Side-chain choices in a minibinder against ATP synthase subunit delta

The target is ATP synthase subunit delta from Bdellovibrionales, or possibly one domain of it. The binder is a helical miniprotein of 68 residues.

Target sequence: MKKTKLAQTYSKAYYSLAMEQACIKEVLKDCNNLLALFEKEPSFLLFFDNQVSSIKKQKQALQVVLDKFSFHTVTKNFLSLLLENKRFFLIKNIISLLFLLQNEHNKILKGSVISVASLSDLEKKQLETALVDQFKANVTLEYKQDPSLAEGFIVRIAGHTLNTSFNNKIDNLNKHIKRNLSF

Starting binder sequence: DRFLDEFEDAYIEYLIDLLPAFDDPEARVRAFRRFMRRLRRLARLNPPARPIARRYERARGLDGLLPQ

A model of the two together, with the target as the first chain:
Amino acid sequence: MKKTKLAQTYSKAYYSLAMEQACIKEVLKDCNNLLALFEKEPSFLLFFDNQVSSIKKQKQALQVVLDKFSFHTVTKNFLSLLLENKRFFLIKNIISLLFLLQNEHNKILKGSVISVASLSDLEKKQLETALVDQFKANVTLEYKQDPSLAEGFIVRIAGHTLNTSFNNKIDNLNKHIKRNLSF
Amino acid sequence: DRFLDEFEDAYIEYLIDLLPAFDDPEARVRAFRRFMRRLRRLARLNPPARPIARRYERARGLDGLLPQ
Repeated sequence: MKKTKLAQTYSKAYYSLAMEQACIKEVLKDCNNLLALFEKEPSFLLFFDNQVSSIKKQKQALQVVLDKFSFHTVTKNFLSLLLENKRFFLIKNIISLLFLLQNEHNKILKGSVISVASLSDLEKKQLETALVDQFKANVTLEYKQDPSLAEGFIVRIAGHTLNTSFNNKIDNLNKHIKRNLSF
Repeated sequence: DRFLDEFEDAYIEYLIDLLPAFDDPEARVRAFRRFMRRLRRLARLNPPARPIARRYERARGLDGLLPQ
């Protein structure tokens, strides 16, 4: 079973629904409350192991939690869906991925590109796409020319400096990024 | 299985005690101790419950039993 892939599928669905219902702030608050529960009572997730308890009793336990916390309806429905599908064990992974999705959505990485010659609009777009793909965040780049550079260009973003001596093709940059920035 | 039913009921009762006192560390410890006494009793009479009891002890042992 590909746990990471399955958790990604659930987290994307949960995130998309929260955005459609304009309740992402409430959903993230609910997730923080769930994480606090898991931290203060680590055995809670053990109860949802099918080898330990029946689905009937798992539904009762979930309902006790739902009755005590003012969770948003989207959260309640999602947790019930996970339980019905016997996927509740993924909940910590799903929450972690949900926060990453929110960070990517709201994150704007500012960076700079220093090149000998002005990059074309096509080259700028390709560079921005490559950086978005690599860093999983929206990117805003400031472009500067420095004629004193040797060939190539320098990219500074998110605390990294990418100095490519390869001729100024985006394909060479993609290879350089993959070689020097593994995520 | 009769010990699983008793374990399940004990855990749900523990949640009912725990959640109203969620922000009170001493109340959480008291609720957990009541649950563990019941679980240990089940484990003495039912060997299959012993690994379950140990898992629950280990999970809460990371919080410590001393006042925090």

The site lies between target Ala36 and Phe69. It offers nonpolar side chains, including Phe44, Leu46, Phe47 and Val64, alongside the charges of Lys40, Glu41, Asp49, Lys57 and Lys68. The binder meets it mainly through helix 1, the following loop and helix 3. All structures and binding effects described here are inferred by computation, not observed.

Each variant is made from the working design, the best so far, and compared with it. Substitutions always refer to the binder and carry forward only where stated.

1. With p.Phe7Val/p.Phe22Asp, predicted binding is essentially unchanged. In helix 1, binder Phe7 rests on target Phe47 and Val52, whereas valine finds no lasting contact. In the loop, binder Phe22 lies against target Ala36, Leu37, Lys40 and Phe69. Aspartate trades that packing for a salt bridge to Lys40, while binder Asp23 loses its own. Either both rings are dispensable or the changes offset each other. The starting sequence remains the working design.

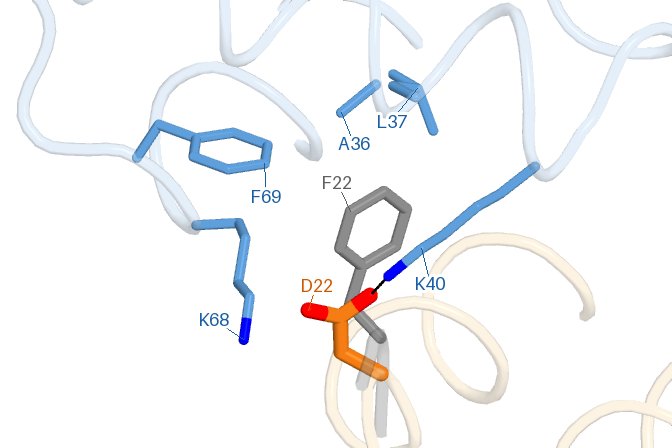
Binder p.Phe22Asp, with the old side chain gray, the new one orange, and target Ala36, Leu37, Lys40, Lys68 and Phe69 blue. Here and below, any dashes link polar atoms that lie close in one sampled model; the discussion ignores those that don't recur across predictions.

2. The substitution p.Arg28Lys is predicted to weaken binding. Binder Arg28, in helix 2, lies against target Lys40 despite their shared positive charge. Lysine instead hydrogen-bonds to that residue's backbone. The broad guanidinium group may supply packing that is worth more than the new bond.

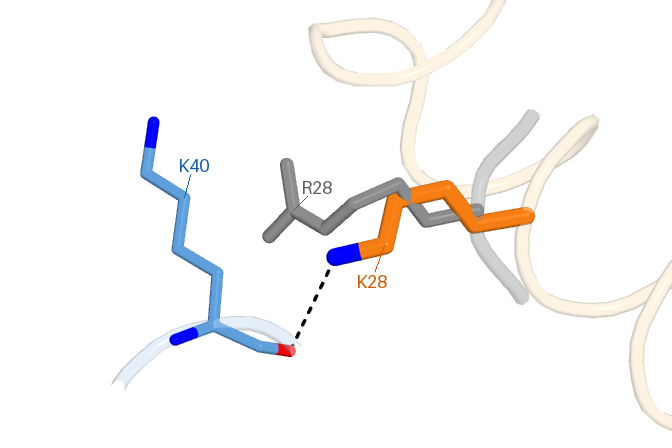
Binder p.Arg28Lys beside target Lys40.

3. The pair p.Asp9Tyr/p.Ile12Thr comes out behind in the prediction. In helix 1, binder Asp9 forms a salt bridge with target Lys57, and binder Ile12 fits against target Lys57, Gln60 and Ala61. The variant cannot be placed reliably, so its contacts are unknown. Losing the charge or shrinking the nonpolar surface could each be responsible.

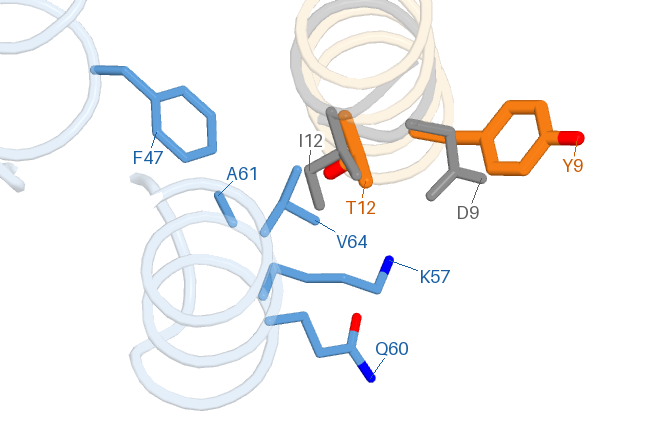
Binder p.Asp9Tyr/p.Ile12Thr with target Phe47, Lys57, Gln60, Ala61 and Val64.

4. With p.Glu8Leu/p.Tyr56Gly, predicted binding is greatly reduced. Binder Glu8, in helix 1, contacts target Phe47, Ser53 and Lys57 and hydrogen-bonds to the Ser54 backbone. Binder Tyr56, in helix 3, covers target Ser43 and Leu46 and bonds to the Phe47 backbone. No dependable arrangement emerges for the variant. Leucine's side chain cannot hydrogen-bond, and glycine removes the ring and may loosen the helix, but their effects are not separated.

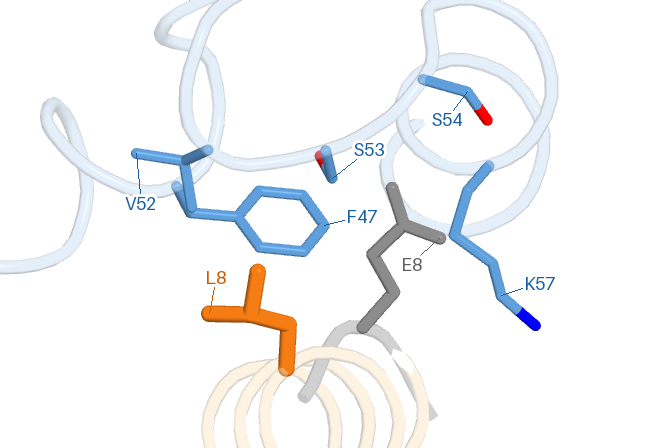
Binder p.Glu8Leu among target Phe47, Val52, Ser53, Ser54 and Lys57.

5. The pair p.Asp5Glu/p.Leu45Ala is predicted to strengthen binding. Binder Asp5, in helix 1, has no stable target contact, while the longer glutamate just grazes target Lys57. Binder position 45, in helix 2, makes no lasting contact in either form. Elsewhere, binder Ile12 gains target Phe47, and binder Tyr11 loses its hydrogen bond to target Ser43. These mixed shifts do not clearly explain the gain. Both substitutions enter the working design.

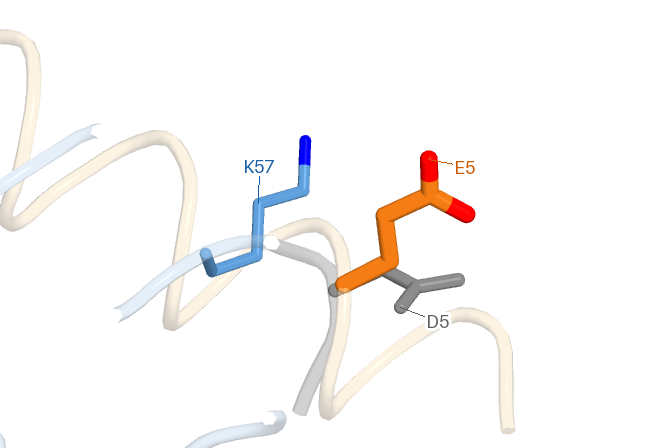
Binder p.Asp5Glu near target Lys57.

6. After p.Glu5Lys, predicted binding is about the same. The glancing contact with target Lys57 disappears, while binder Tyr11 regains its bond to target Ser43. Since reversing the charge has so little effect, attraction to Lys57 seems unimportant at this position. Glutamate stays.

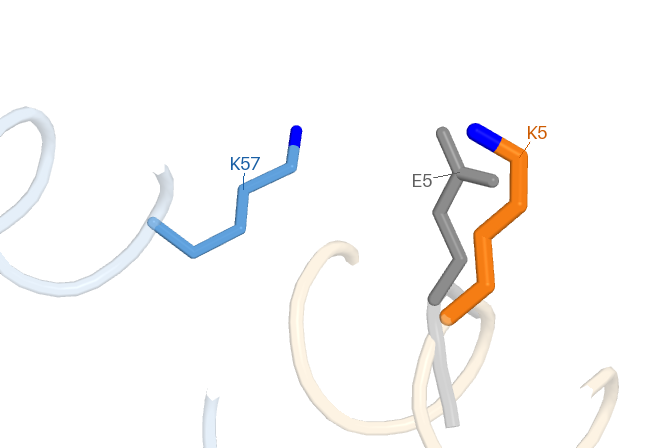
Binder p.Glu5Lys near target Lys57.

7. The reversion p.Glu5Asp is inferior by the score. Aspartate no longer reaches target Lys57. Because binder Ala45 is still present, this comparison isolates a benefit from Glu5. Yet lysine does about as well without that contact, so a likelier explanation is that both glutamate and lysine favor a helix more than aspartate does.

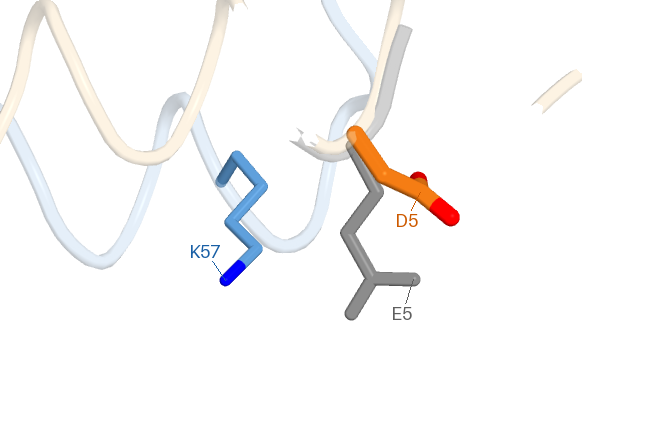
Binder p.Glu5Asp near target Lys57.

8. The combination p.Tyr14Met/p.Tyr56Gln falls far behind in the prediction. Binder Tyr14, in helix 1, leans on target Glu41 and hydrogen-bonds to it, while binder Tyr56 covers target Ser43, Leu46 and Val52. With both rings replaced by flexible chains, the binder's placement is uncertain. Lost aromatic packing is a plausible cause, although neither position can be singled out.

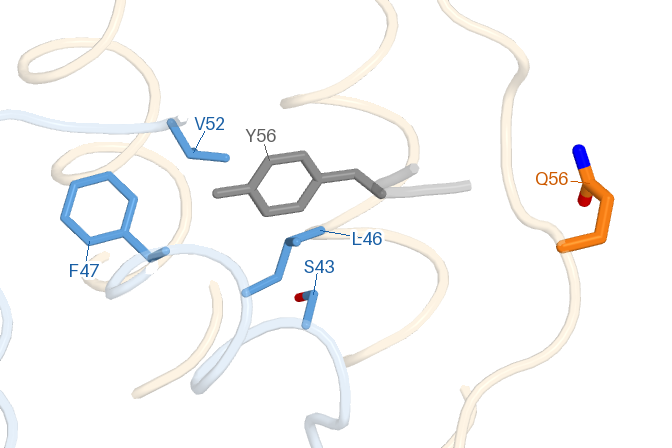
Binder p.Tyr56Gln, overlaid on the earlier design's pose, with target Ser43, Leu46, Phe47 and Val52.

9. On its own, p.Tyr11Leu is predicted to diminish binding sharply. Binder Tyr11, in helix 1, sets its ring against target Phe47 and hydrogen-bonds to the backbone of target Phe44. Leucine is nonpolar but has neither the flat ring nor the hydroxyl, and it yields no trustworthy bound structure. Tyr11 therefore appears to be an anchor, through its shape, its hydrogen bond or both.

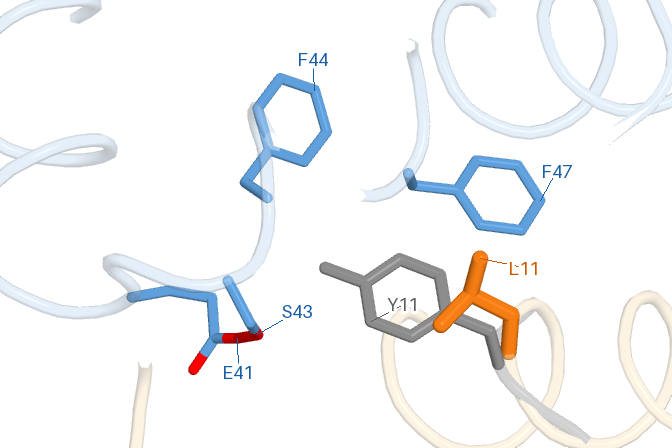
Binder p.Tyr11Leu, overlaid on the earlier design's pose, with target Glu41, Ser43, Phe44 and Phe47.

10. With p.Phe22Tyr, predicted binding is reduced. Binder Phe22 contacts target Leu37 and Lys40 in the working design. Tyrosine keeps both, reaches target Phe69 and hydrogen-bonds to the Leu37 backbone. However, binder Ile12, Arg28 and Tyr56 each give up some packing. The new bond may not repay the cost of taking a hydroxyl out of water.

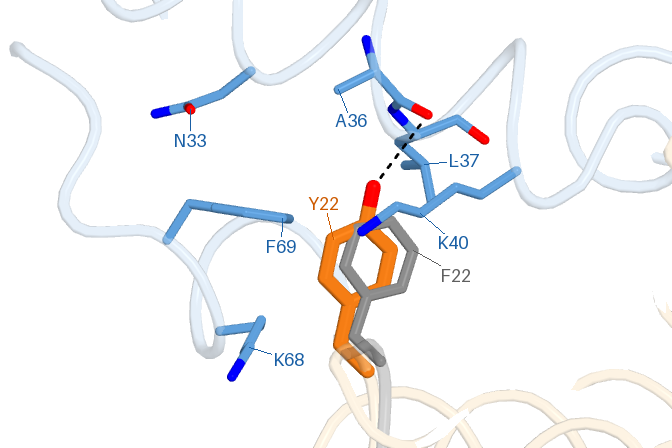
Binder p.Phe22Tyr with target Ala36, Leu37, Lys40 and Phe69.

11. The pair p.Leu19Arg/p.Arg60Lys is predicted to weaken binding. Binder Leu19, in helix 1, nestles against target Val64, Val65 and Lys68. Arginine loses Val65 and, despite a backbone hydrogen bond to Lys68, brings positive charge to a largely nonpolar patch beside a lysine. In helix 3, binder Lys60 preserves the salt bridge to target Glu41 but loses contact with target Pro42. Either change could account for the decline.

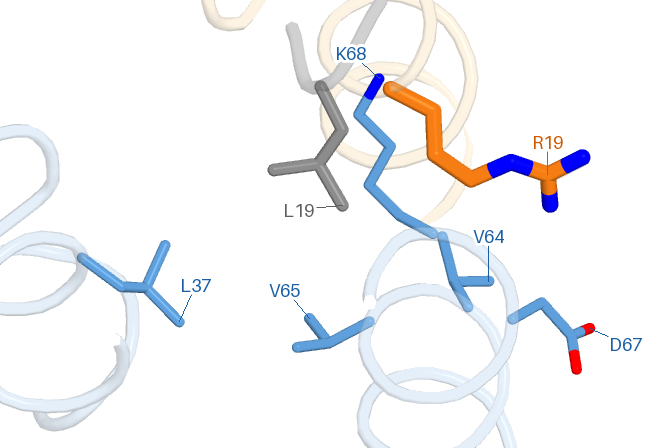
Binder p.Leu19Arg with target Leu37, Val64, Val65, Asp67 and Lys68.

12. The substitution p.Tyr14Phe comes out ahead in the prediction. The ring still rests on target Glu41, but the hydrogen bond goes with the hydroxyl. That bond may be worth little if water can satisfy the carboxylate. Binder Tyr11 also gains bonds to target Ser43, though these appear in variants 10 and 11 too and cannot alone explain the gain. Phe14 joins the working design.

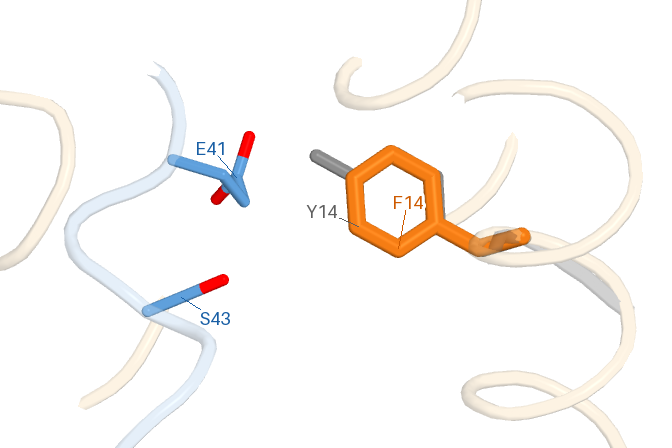
Binder p.Tyr14Phe beside target Glu41 and Ser43.

13. The combination p.Glu8Gln/p.Phe22Gly is far inferior by the score. Binder Glu8 bonds to both the backbone and the side chain of target Ser54, whereas glutamine retains the packing and only the backbone bond. Glycine gives up the binder loop's contacts with target Leu37, Lys40 and Phe69, and binder Arg28 also leaves Lys40. This variant alone cannot apportion the loss.

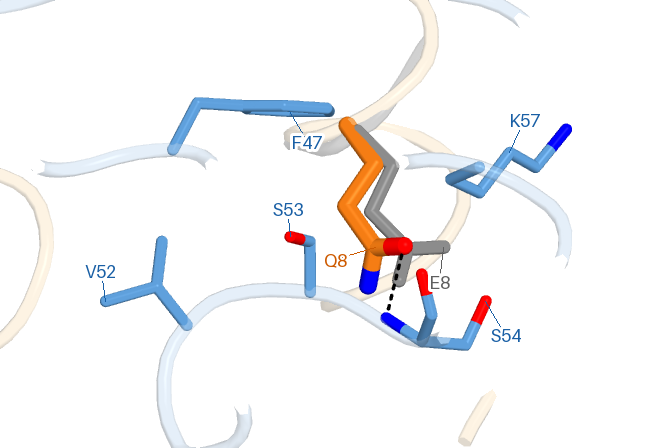
Binder p.Glu8Gln among target Phe47, Val52, Ser53, Ser54 and Lys57.

14. Taken alone, p.Glu8Gln is predicted to weaken binding greatly. Glutamine still contacts target Phe47, Ser53 and Lys57 and bonds to the Ser54 side chain, but its backbone partner shifts from Ser54 to Val52. The two side chains are similar in size, which points to the carboxylate: it accepts hydrogen bonds at both oxygens and complements nearby Lys57. This substitution could suffice to explain variant 13.

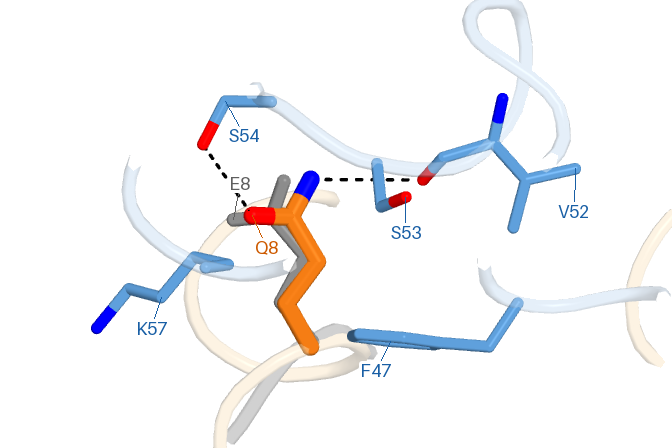
Binder p.Glu8Gln with target Phe47, Val52, Ser53, Ser54 and Lys57.

15. The substitution p.Leu18Met is predicted to boost binding. At this position in binder helix 1, leucine and methionine both lie against target Glu41, so the contacts do not explain the difference. An unbranched, flexible chain may simply fit the glutamate's methylene groups more closely. Met18 is carried into the working design.

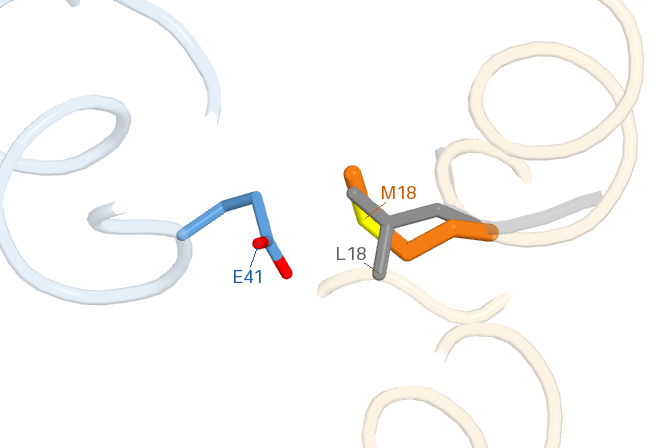
Binder p.Leu18Met beside target Glu41.

16. With p.Glu8Gln/p.Tyr56Val, predicted binding is much reduced. The substitutions alter binder Glu8, which grips target Ser54, and remove the ring that covers target Ser43 and Leu46. The resulting complex is too uncertain for its contacts to be read. Glutamine is already costly alone, so valine's share remains unknown.

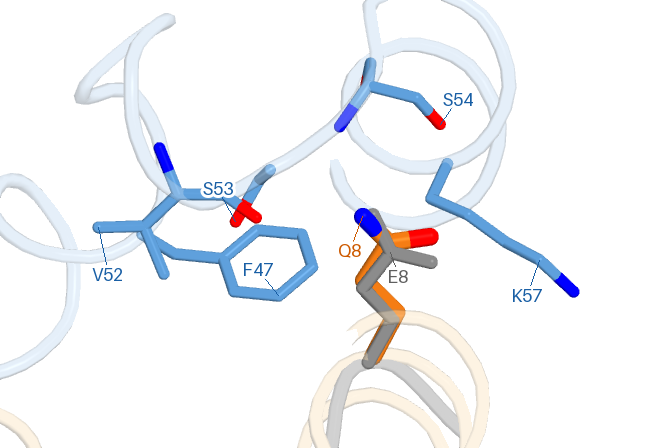
Binder p.Glu8Gln, overlaid on the earlier design's pose, with target Phe47, Val52, Ser53, Ser54 and Lys57.

17. The pair p.Phe22Gly/p.Pro51Arg comes out far behind in the prediction. Binder Phe22 contacts target Leu37, Lys40 and Phe69, while binder Pro51, in helix 3, has no persistent target partner. The variant has no reliable placement. Because variant 1 tolerates losing the ring, lost packing may not be the whole explanation. Glycine could loosen the loop, or replacing proline could alter the binder's fold.

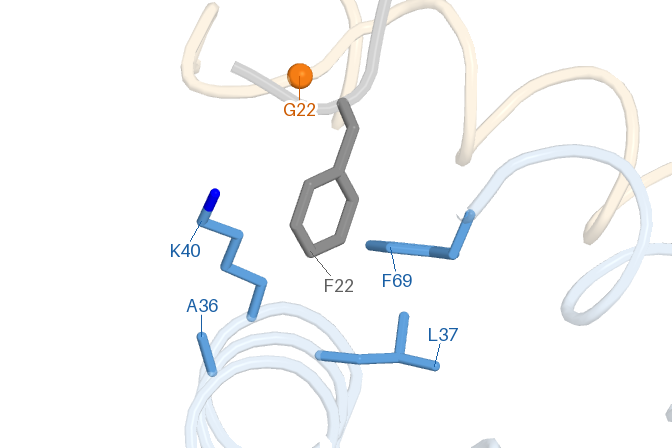
Binder p.Phe22Gly with target Ala36, Leu37, Lys40 and Phe69.

18. Together, p.Phe22Gly/p.Tyr56Val are predicted to diminish binding severely. The binder loses one ring beside target Leu37, Lys40 and Phe69 and another beside target Ser43 and Leu46, and no credible bound arrangement results. Valine is short, suits helices less well and lacks the hydroxyl that can reach the target Phe47 backbone. Weakening both patches may be too much, but neither substitution is isolated.

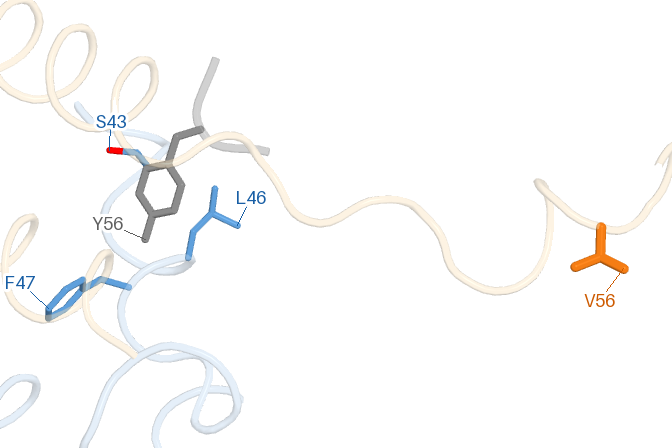
Binder p.Tyr56Val, overlaid on the earlier design's pose, with target Ser43, Leu46 and Phe47.

The best design overall is variant 15, which carries p.Asp5Glu/p.Tyr14Phe/p.Leu18Met/p.Leu45Ala. It comes out far ahead of the start in the prediction, and its interface is modelled with confidence.

Final binder sequence: DRFLEEFEDAYIEFLIDMLPAFDDPEARVRAFRRFMRRLRRLARANPPARPIARRYERARGLDGLLPQ

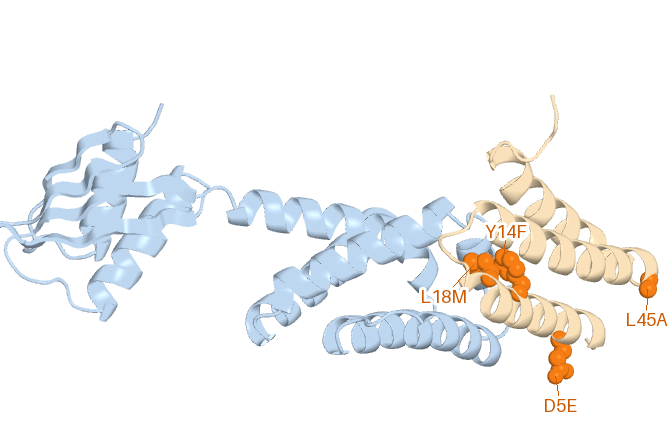
The whole final complex, with the target pale blue, the binder pale orange and the side chains that differ from the start as orange spheres.

Against this target, the predictions favor a binder built around Glu8 and Tyr11. The first supplies a carboxylate to target Ser54 near Lys57. The second places a ring on target Phe47 and hydrogen-bonds to Ser43 and Phe44. Beside target Glu41, the predictions prefer nonpolar Phe14 and Met18 on the binder. At binder position 5, glutamate or lysine serves, probably by supporting the helix.

The evidence from combined substitutions is less direct, but it favors keeping binder Ile12 and Leu19 for nonpolar packing, Tyr56 over target Ser43 and Leu46, and binder Asp9 and Arg60 for their salt bridges. Binder position 22 tolerates aspartate, at least alongside Val7.

On the binder, the predictions most clearly disfavor glutamine at 8 and leucine at 11, followed by aspartate at 5, lysine at 28 and a ring hydroxyl at 14 or 22, even though each hydroxyl adds a hydrogen bond. Glycine at 22 and replacements for Tyr56 also call for caution, since every combination containing them falls far behind in the prediction.